# Side-chain swaps in a minibinder against a Xenorhabdus DUF2000 protein

An arginine at the very end of the target chain marked one edge of the binding site. The target was a DUF2000 domain-containing protein from Xenorhabdus, and the site also took in the loop leading to that arginine, a lysine-rich helix, a proline-bearing loop and nearby strands.

Target sequence: MNDKKCVLVIDKDLPLGVIANTVAVLTLSLGKAHPELVGNNIKNRDGGEHLGITRIPIPILAGTAREIKEIRAQLQSHVTLIDFSNLAKSTKSYEDYSNMLEAASEDSIEYLGIAVYGDKKIIIKQTGNMKLIR

Starting 70-residue minibinder: MTLKELKKKYADTLANYIEVAQDAAAAKKRNGPGKPNKEEMYYLDVLEDLAIVLEDLKQQIEKAIAQGLN

The predicted pose of the binder on its target:
């Protein structure tokens, strides 16, 4: 955990609701890929159960579409990387998204955001000076 | 990177650090004394990253000066 880093990089020019949805979709996939990031369920004083939540900070960084695409290219083979693209956003079903993505050239894809998790040094090199979403 | 570009990146990163430090201070005021809560840790995590980047840029600037780069 201490040698690992998690960040999201989201296109800062998106509407607030789109930013929020993009974050939600990326963190859902991250939790599936790395379920150890989610803590145990907890009972409160009255015995009510609260389902586990993240064990780690997840900074949400502001980038441009160009920066996100470059960071993805640099990190994809080195860390866990989840992307959410214009293709994912625009399609009506997962099957439609799958078909569109299979037909797409990598160069044509534009990303609304990415989530990255892995080696701290590699991730900080690419993202460590970026501004938080505000 | 040129020395001019390195110095600009350092200045921009420092401005970012200051902004996040203000966020952390505000979160600390809301939380009170003691160990950081999750709101504070969100900002402290970013400050750690920015500090690492600032130190790296400082070293790059020093190296560029020693090499006579502009």
């Amino acid at each position: 955990m201490n040698d690992k880093k998690c960040v999201l990089v989201i296109d800062k020019d998106l509407p607030l609701g789109v930013i929020a949805n993009t974050v939600a979709v990326l963190t859902l996939s991250l939790g599936k890929a790395h379920p150890e990031l989610v803590g145990n369920n907890i009972k409160n004083r009255d015995g009510g159960e609260h389902l586990g939540i993240t064990r780690i900070p997840i900074p949400i960084l502001a980038g441009t579409a160009r920066e996100i695409k470059e960071i993805r290219a640099q990190l994809q083979s080195h860390v866990t990387l989840i992307d959410f693209s214009n293709l994912a956003k625009s399609t009506k079903s997962y099957e439609d998204y799958s078909n569109m993505l299979e037909a797409a050239s990598e160069d044509s894809i534009e990303y609304l955001g990415i989530a990255v998790y892995g080696d701290k040094k590699i991730i900080i090199k690419q993202t460590g000076n970026m501004k938080l979403i505000r | 990177m040129t020395l001019k570009e390195l110095k600009k990146k350092y200045a921009d990163t420092l401005a970012n650090y200051i902004e996040v430090a203000q966020d952390a201070a505000a979160a600390k005021k809301r939380n009170g004394p003691g160990k950081p809560n999750k709101e504070e840790m969100y900002y402290l995590d970013v400050l750690e990253d920015l500090a690492i980047v600032l130190e790296d840029l400082k070293q790059q600037i020093e190296k560029a000066i020693a090499q006579g780069l502009n």

All structures and binding effects were computed rather than measured. In each round, a script made one or more swaps in the template, meaning the best design so far. Swaps always refer to the binder.

## Round 1: N16W, D49Q, I52L and V53W

The variant with N16W, D49Q, I52L and V53W was predicted to be far less able to bind, and was dropped. In the template, binder Asn16 hydrogen-bonded to the backbone of target Asn129 and Met130, Asp49 formed a salt bridge with target Lys5, and Ile52 and Val53 covered target Ile124, Gly128 and Asn129. The variant could not be placed reliably on the target. Lost polar bonds or two bulky tryptophans may have been responsible.

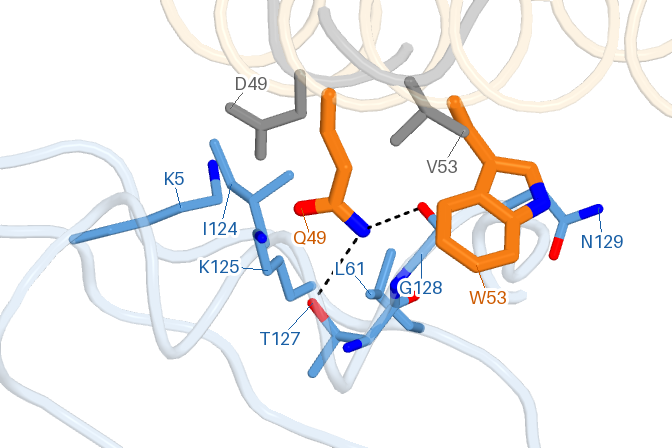
D49Q and V53W near target Lys5, Ile124, Gly128 and Asn129, with old side chains gray, new ones orange and target residues blue. Dashes in these pictures mark polar contacts in a single prediction; the text follows the consensus of the predictions, so the two can differ.

## Round 2: K9L and V46H

Predicted affinity improved after K9L and V46H, and both entered the template. Binder Val46, on the second helix, had rested against target Pro59 and Leu132. Histidine kept those contacts, reached target Leu61 and Gly128, and hydrogen-bonded to the backbone of Met130. Binder Asp45 also gained contact with target Pro59.

Position 9 only grazed target Asn129 with either residue. His46 was therefore the likelier contributor, its ring offering both a packing surface and a polar nitrogen.

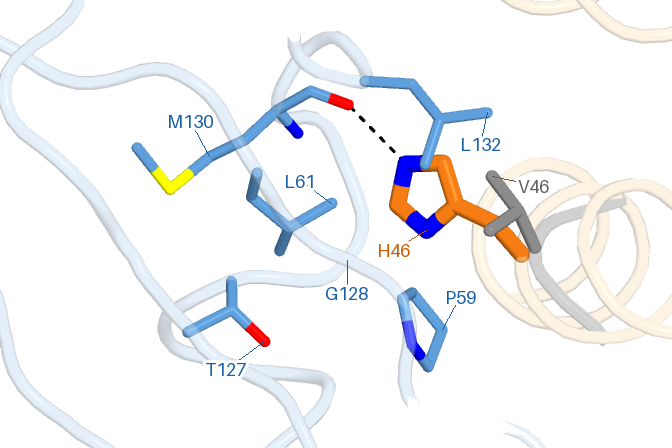
V46H among target Pro59, Leu61, Gly128, Met130 and Leu132.

## Round 3: V20K and L50I

V20K and L50I made the design bind far worse in the prediction, so the template stood. Binder Val20 had leaned on target Leu132, and Leu50 on target Asn129. No dependable bound arrangement emerged for the variant. A charged lysine beside a hydrophobic leucine was one plausible cost, and a beta-branched isoleucine in the helix another.

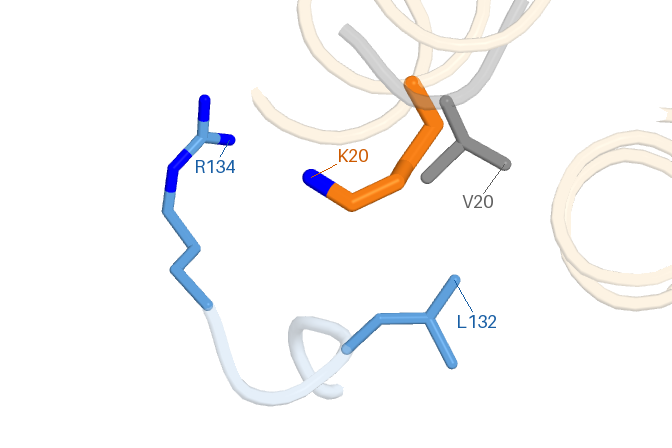
V20K beside target Leu132 and Arg134.

## Round 4: H46V and D49S

With H46V and D49S introduced, binding was expected to stay about the same, and the pair was not kept. Valine gave up the bond to target Met130 and the contacts with Leu61 and Gly128, while binder Val20, Asp45 and Val53 also lost packing. Ser49 replaced the salt bridge to target Lys5 with a hydrogen bond. An even result despite those losses suggested that serine might be compensating.

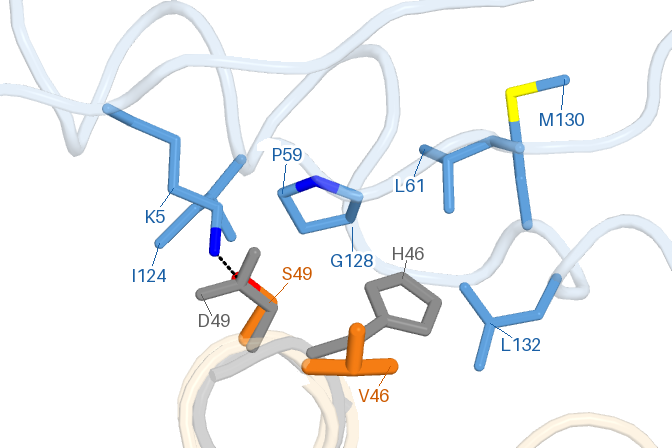
H46V and D49S with target Lys5, Pro59, Ile124, Met130 and Leu132.

## Round 5: V53F

The V53F variant was predicted to be about as able to bind as the template, which kept its valine. Phenylalanine lay against the same target residues, Gly128 and Asn129, and binder Thr13 picked up contact with target Asn129. The larger ring found no new partner, which may explain the lack of gain.

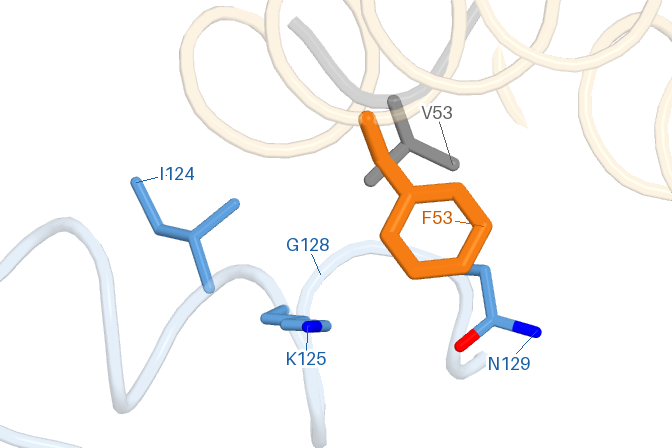
V53F near target Ile124, Gly128 and Asn129.

## Round 6: D49S

Computed affinity improved after D49S alone, and Ser49 joined the template. Serine hydrogen-bonded to target Lys5 and kept aspartate's contacts with target Ile124 and Gly128. Meanwhile, binder Glu48 gained a salt bridge to that lysine. With binder Asp45 and Glu48 already nearby, a third carboxylate may have crowded too much negative charge into one place.

This design differed from the round 4 variant only at position 46, so it also supported histidine over valine there.

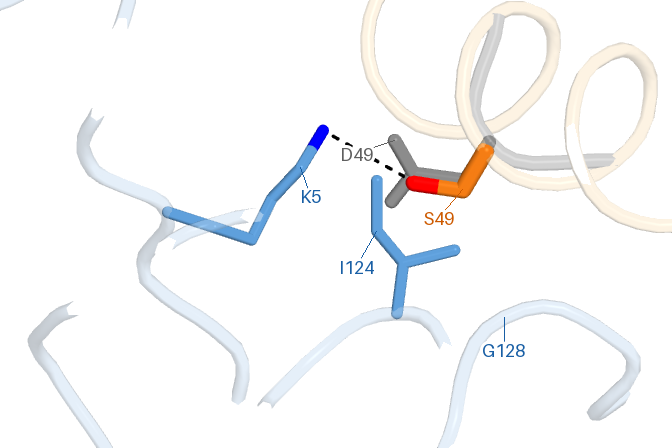
D49S with target Lys5, Ile124 and Gly128.

## Round 7: K38F and D45S

K38F and D45S made no real difference to modelled binding, and the template was unchanged. Binder Lys38 had only skimmed target Ile53 and Thr54, whereas phenylalanine settled onto Thr54, Ile56 and Pro57. Ser45 traded a salt bridge with target Lys5 for a hydrogen bond, and binder Met41 gained packing with target Pro57. The added packing and lost charge pair may have cancelled out, or both may have mattered little.

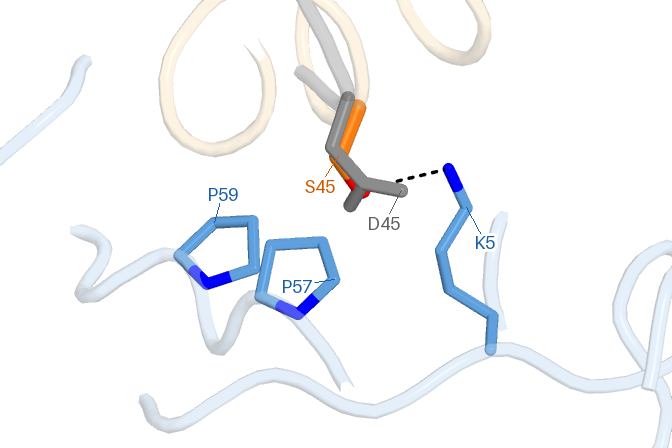
D45S beside target Lys5, Pro57 and Pro59.

## Round 8: L9K, E19D, M41F and Y42W

Introducing L9K, E19D, M41F and Y42W was expected to weaken binding greatly, and none was retained. Binder Tyr42 had nestled against target Ile58, Pro59 and Leu132 while hydrogen-bonding to the backbone of Ile60. Tryptophan made only glancing contacts. The shorter Asp19 lost the salt bridge to target Arg134, and positions 9 and 41 stayed marginal.

Binder His46 also lost target Pro59, and Glu48 lost its bridge to target Lys5. A poorly fitting tryptophan could have caused this wider loosening, though it was never tried alone.

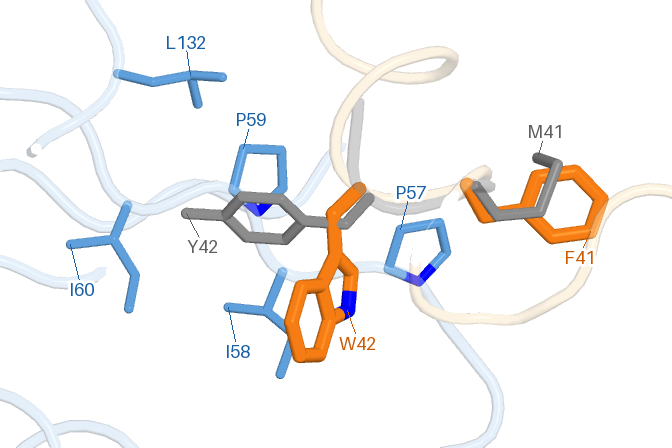
Y42W and M41F near target Pro57, Ile58, Pro59, Ile60 and Leu132.

## Round 9: K63R

The K63R variant was predicted to bind about as well as the template and was set aside. Neither residue made lasting contact with the target, and the swap preserved the positive charge.

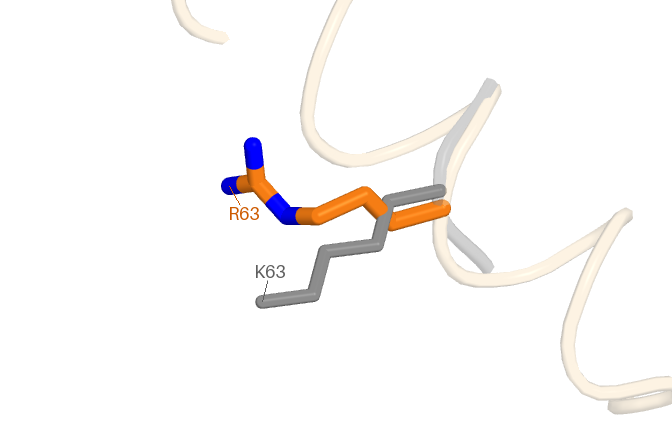
K63R, with no target residue close enough to be drawn.

## Round 10: N16G and E19L

Predicted affinity fell after N16G and E19L, so both were discarded. Binder Asn16 had bonded to the backbone of target Asn129 and Met130 and rested on Lys131, while Glu19 had paired with target Arg134. Neither replacement held a steady contact. The first helix thus lost much of its hold on the target's terminal loop, and glycine may also have made that helix less stable.

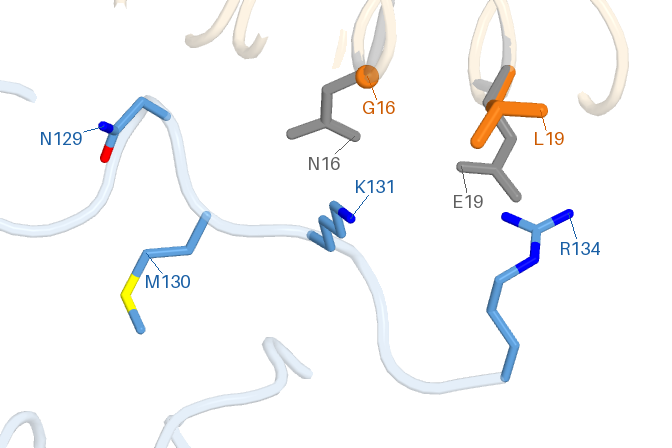
N16G and E19L along target Asn129, Met130, Lys131 and Arg134.

## Round 11: K38F, M41R, D45S and V53F

Together, K38F, M41R, D45S and V53F made the design bind better in the prediction, and all four entered the template. Phe38 covered target Thr54, Ile56 and Pro57, and Arg41 pressed on target Pro57, which methionine had only brushed. Ser45 hydrogen-bonded to target Lys5 in place of the salt bridge. Phe53 reached target Ile124 as well as Gly128 and Asn129.

Three of these swaps had been neutral in rounds 5 and 7, but M41R was not isolated. Small packing gains at both ends of the interface may have added up.

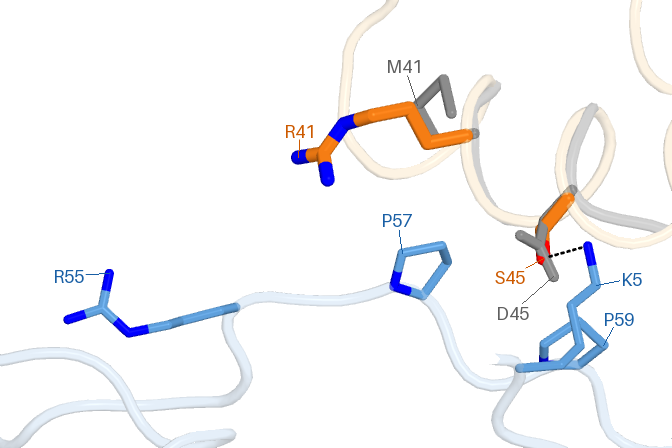
D45S and M41R with target Lys5, Arg55, Pro57 and Pro59.

## Round 12: E19K and R41L

With E19K and R41L in place, binding was expected to hold roughly steady, and the template stayed as it was. Leu41 met target Pro57 as arginine had. Lys19 lost the salt bridge to target Arg134 and scarcely reached it. That bridge appeared dispensable, perhaps because binder Asp23 also paired with the arginine. This pointed toward the other swaps as the larger costs in rounds 8 and 10.

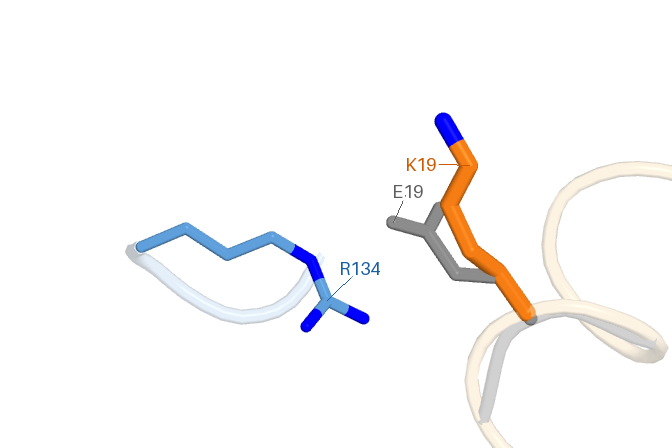
E19K beside target Arg134.

## Round 13: F38L

The F38L variant was modelled as about equally able to bind, and Phe38 stayed. Leucine kept target Pro57 but lost Thr54 and Ile56. Binder Arg41 gained a hydrogen bond to the backbone of target Arg55, and Glu48 gained packing with target Lys120, possibly making up for the missing ring.

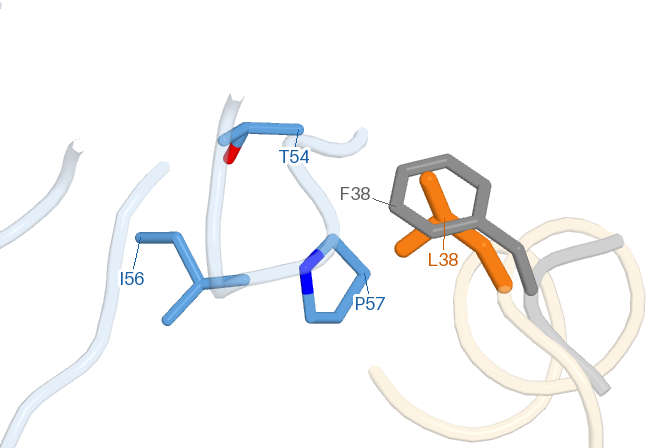
F38L near target Thr54, Ile56 and Pro57.

## Round 14: L9F, Y43L, E48D and I52T

Computed affinity dropped sharply after L9F, Y43L, E48D and I52T, and the set was rejected. Binder Tyr43 had rested on target Leu132, which leucine hardly reached, and Phe38 lost target Ile56. Asp48 kept the salt bridges to target Lys5 and Lys120, Thr52 still met target Ile124, and Phe9 gained packing with target Asn129.

Less cover for target Leu132 and a polar threonine against hydrophobic Ile124 were plausible costs, but their effects could not be separated.

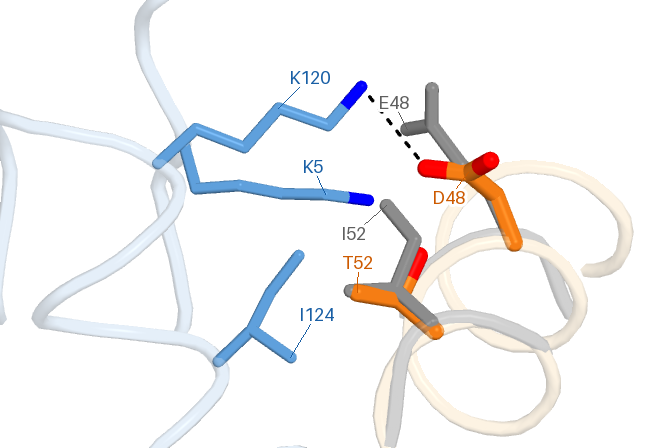
E48D and I52T with target Lys5, Lys120 and Ile124.

## Round 15: N16M

N16M alone made predicted binding far worse, so the template kept Asn16. Methionine still lay against target Lys131, but the hydrogen bonds to the backbone of Asn129 and Met130 disappeared. Binder Thr13 also lost target Asn129. The likely reason was that this exposed backbone needed a polar partner, which asparagine's amide supplied and a hydrophobic chain could not.

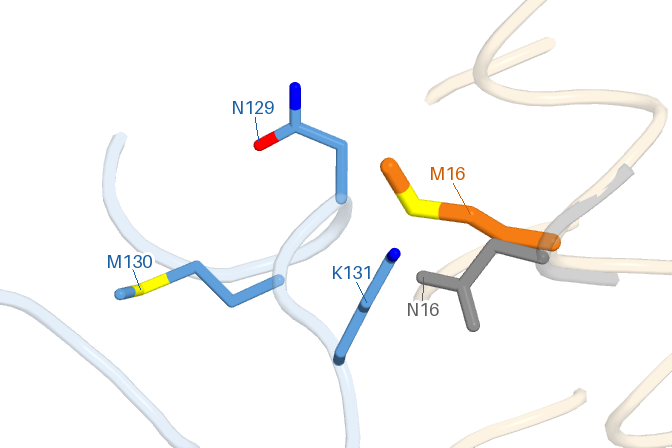
N16M beside target Asn129, Met130 and Lys131.

## Round 16: L9P, N16D, R41L and F53M

Introducing L9P, N16D, R41L and F53M was expected to weaken binding severely, and the variant was dropped. Asp16 gained a salt bridge to target Lys131 but lost the backbone bonds, consistent with aspartate lacking asparagine's hydrogen-bond donor. Binder Thr13 again lost target Asn129. Pro9 had no stable target contact and may have distorted the first helix. Leu41 and Met53 preserved their predecessors' contacts, making them less likely causes.

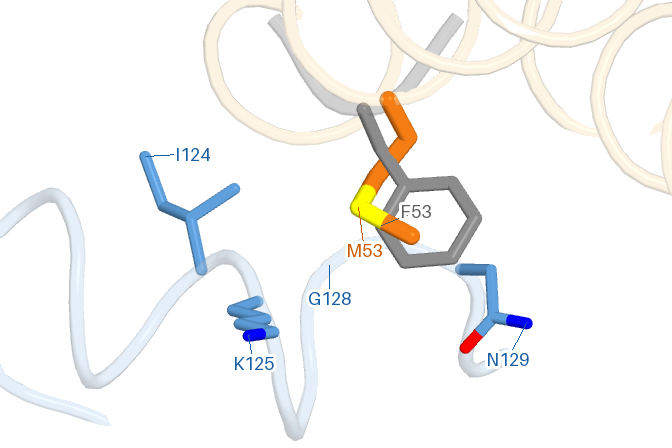
F53M near target Ile124, Gly128 and Asn129.

## Round 17: F38Q and F53T

The variant with F38Q and F53T was predicted to be about as able to bind as the template, and did not replace it. Gln38 merely grazed target Thr54, while Thr53 kept target Gly128 and Asn129 but lost Ile124. The contacts did not explain why shedding this packing cost so little. Neither ring seemed essential to the gain in round 11.

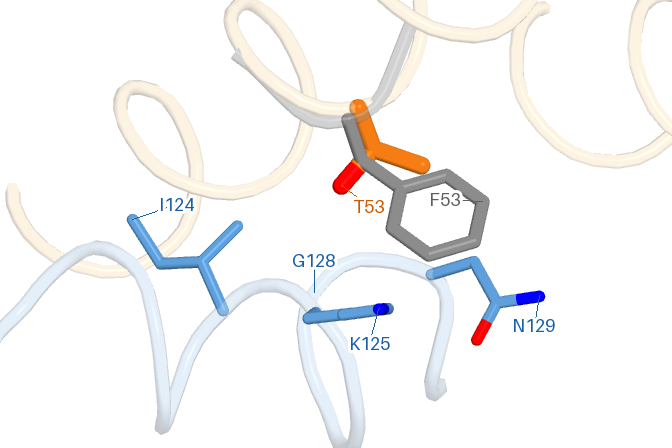
F53T near target Ile124, Gly128 and Asn129.

## The resulting design

The best design was the template from round 11, carrying K9L, K38F, M41R, D45S, V46H, D49S and V53F. It was predicted to bind far better than the starting design, and its interface was modelled with confidence.

Final sequence: MTLKELKKLYADTLANYIEVAQDAAAAKKRNGPGKPNFEERYYLSHLESLAIFLEDLKQQIEKAIAQGLN

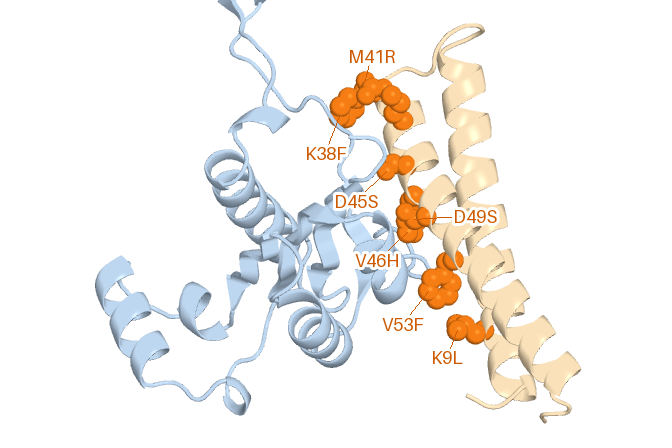
The final complex, with the target pale blue, the binder pale orange and side chains that differ from the start as orange spheres.

## What this target wanted from a binder

The predictions favored side chains that hydrogen-bonded to the target's backbone while packing around it. The clearest were binder Asn16, at target Asn129 and Met130, and binder His46, at target Met130. Binder Tyr42 appeared to play a similar part at target Ile60. Near target Lys5, a small neutral serine at position 49 did better than aspartate, with binder Glu48 supplying a salt bridge.

Evidence from combined swaps also favored keeping binder Val20 and Tyr43 on target Leu132, Leu50 on target Asn129, and Ile52 on target Ile124. Binder positions 19, 38, 41 and 53 each tolerated quite different side chains.

The main thing to avoid was losing the amide at position 16, since every variant without it had weaker predicted binding. Tryptophan at 42, proline in the first helix, and charged, polar or shorter replacements for the hydrophobic residues at 20, 43 and 52 were also suspect, though each appeared only alongside other swaps.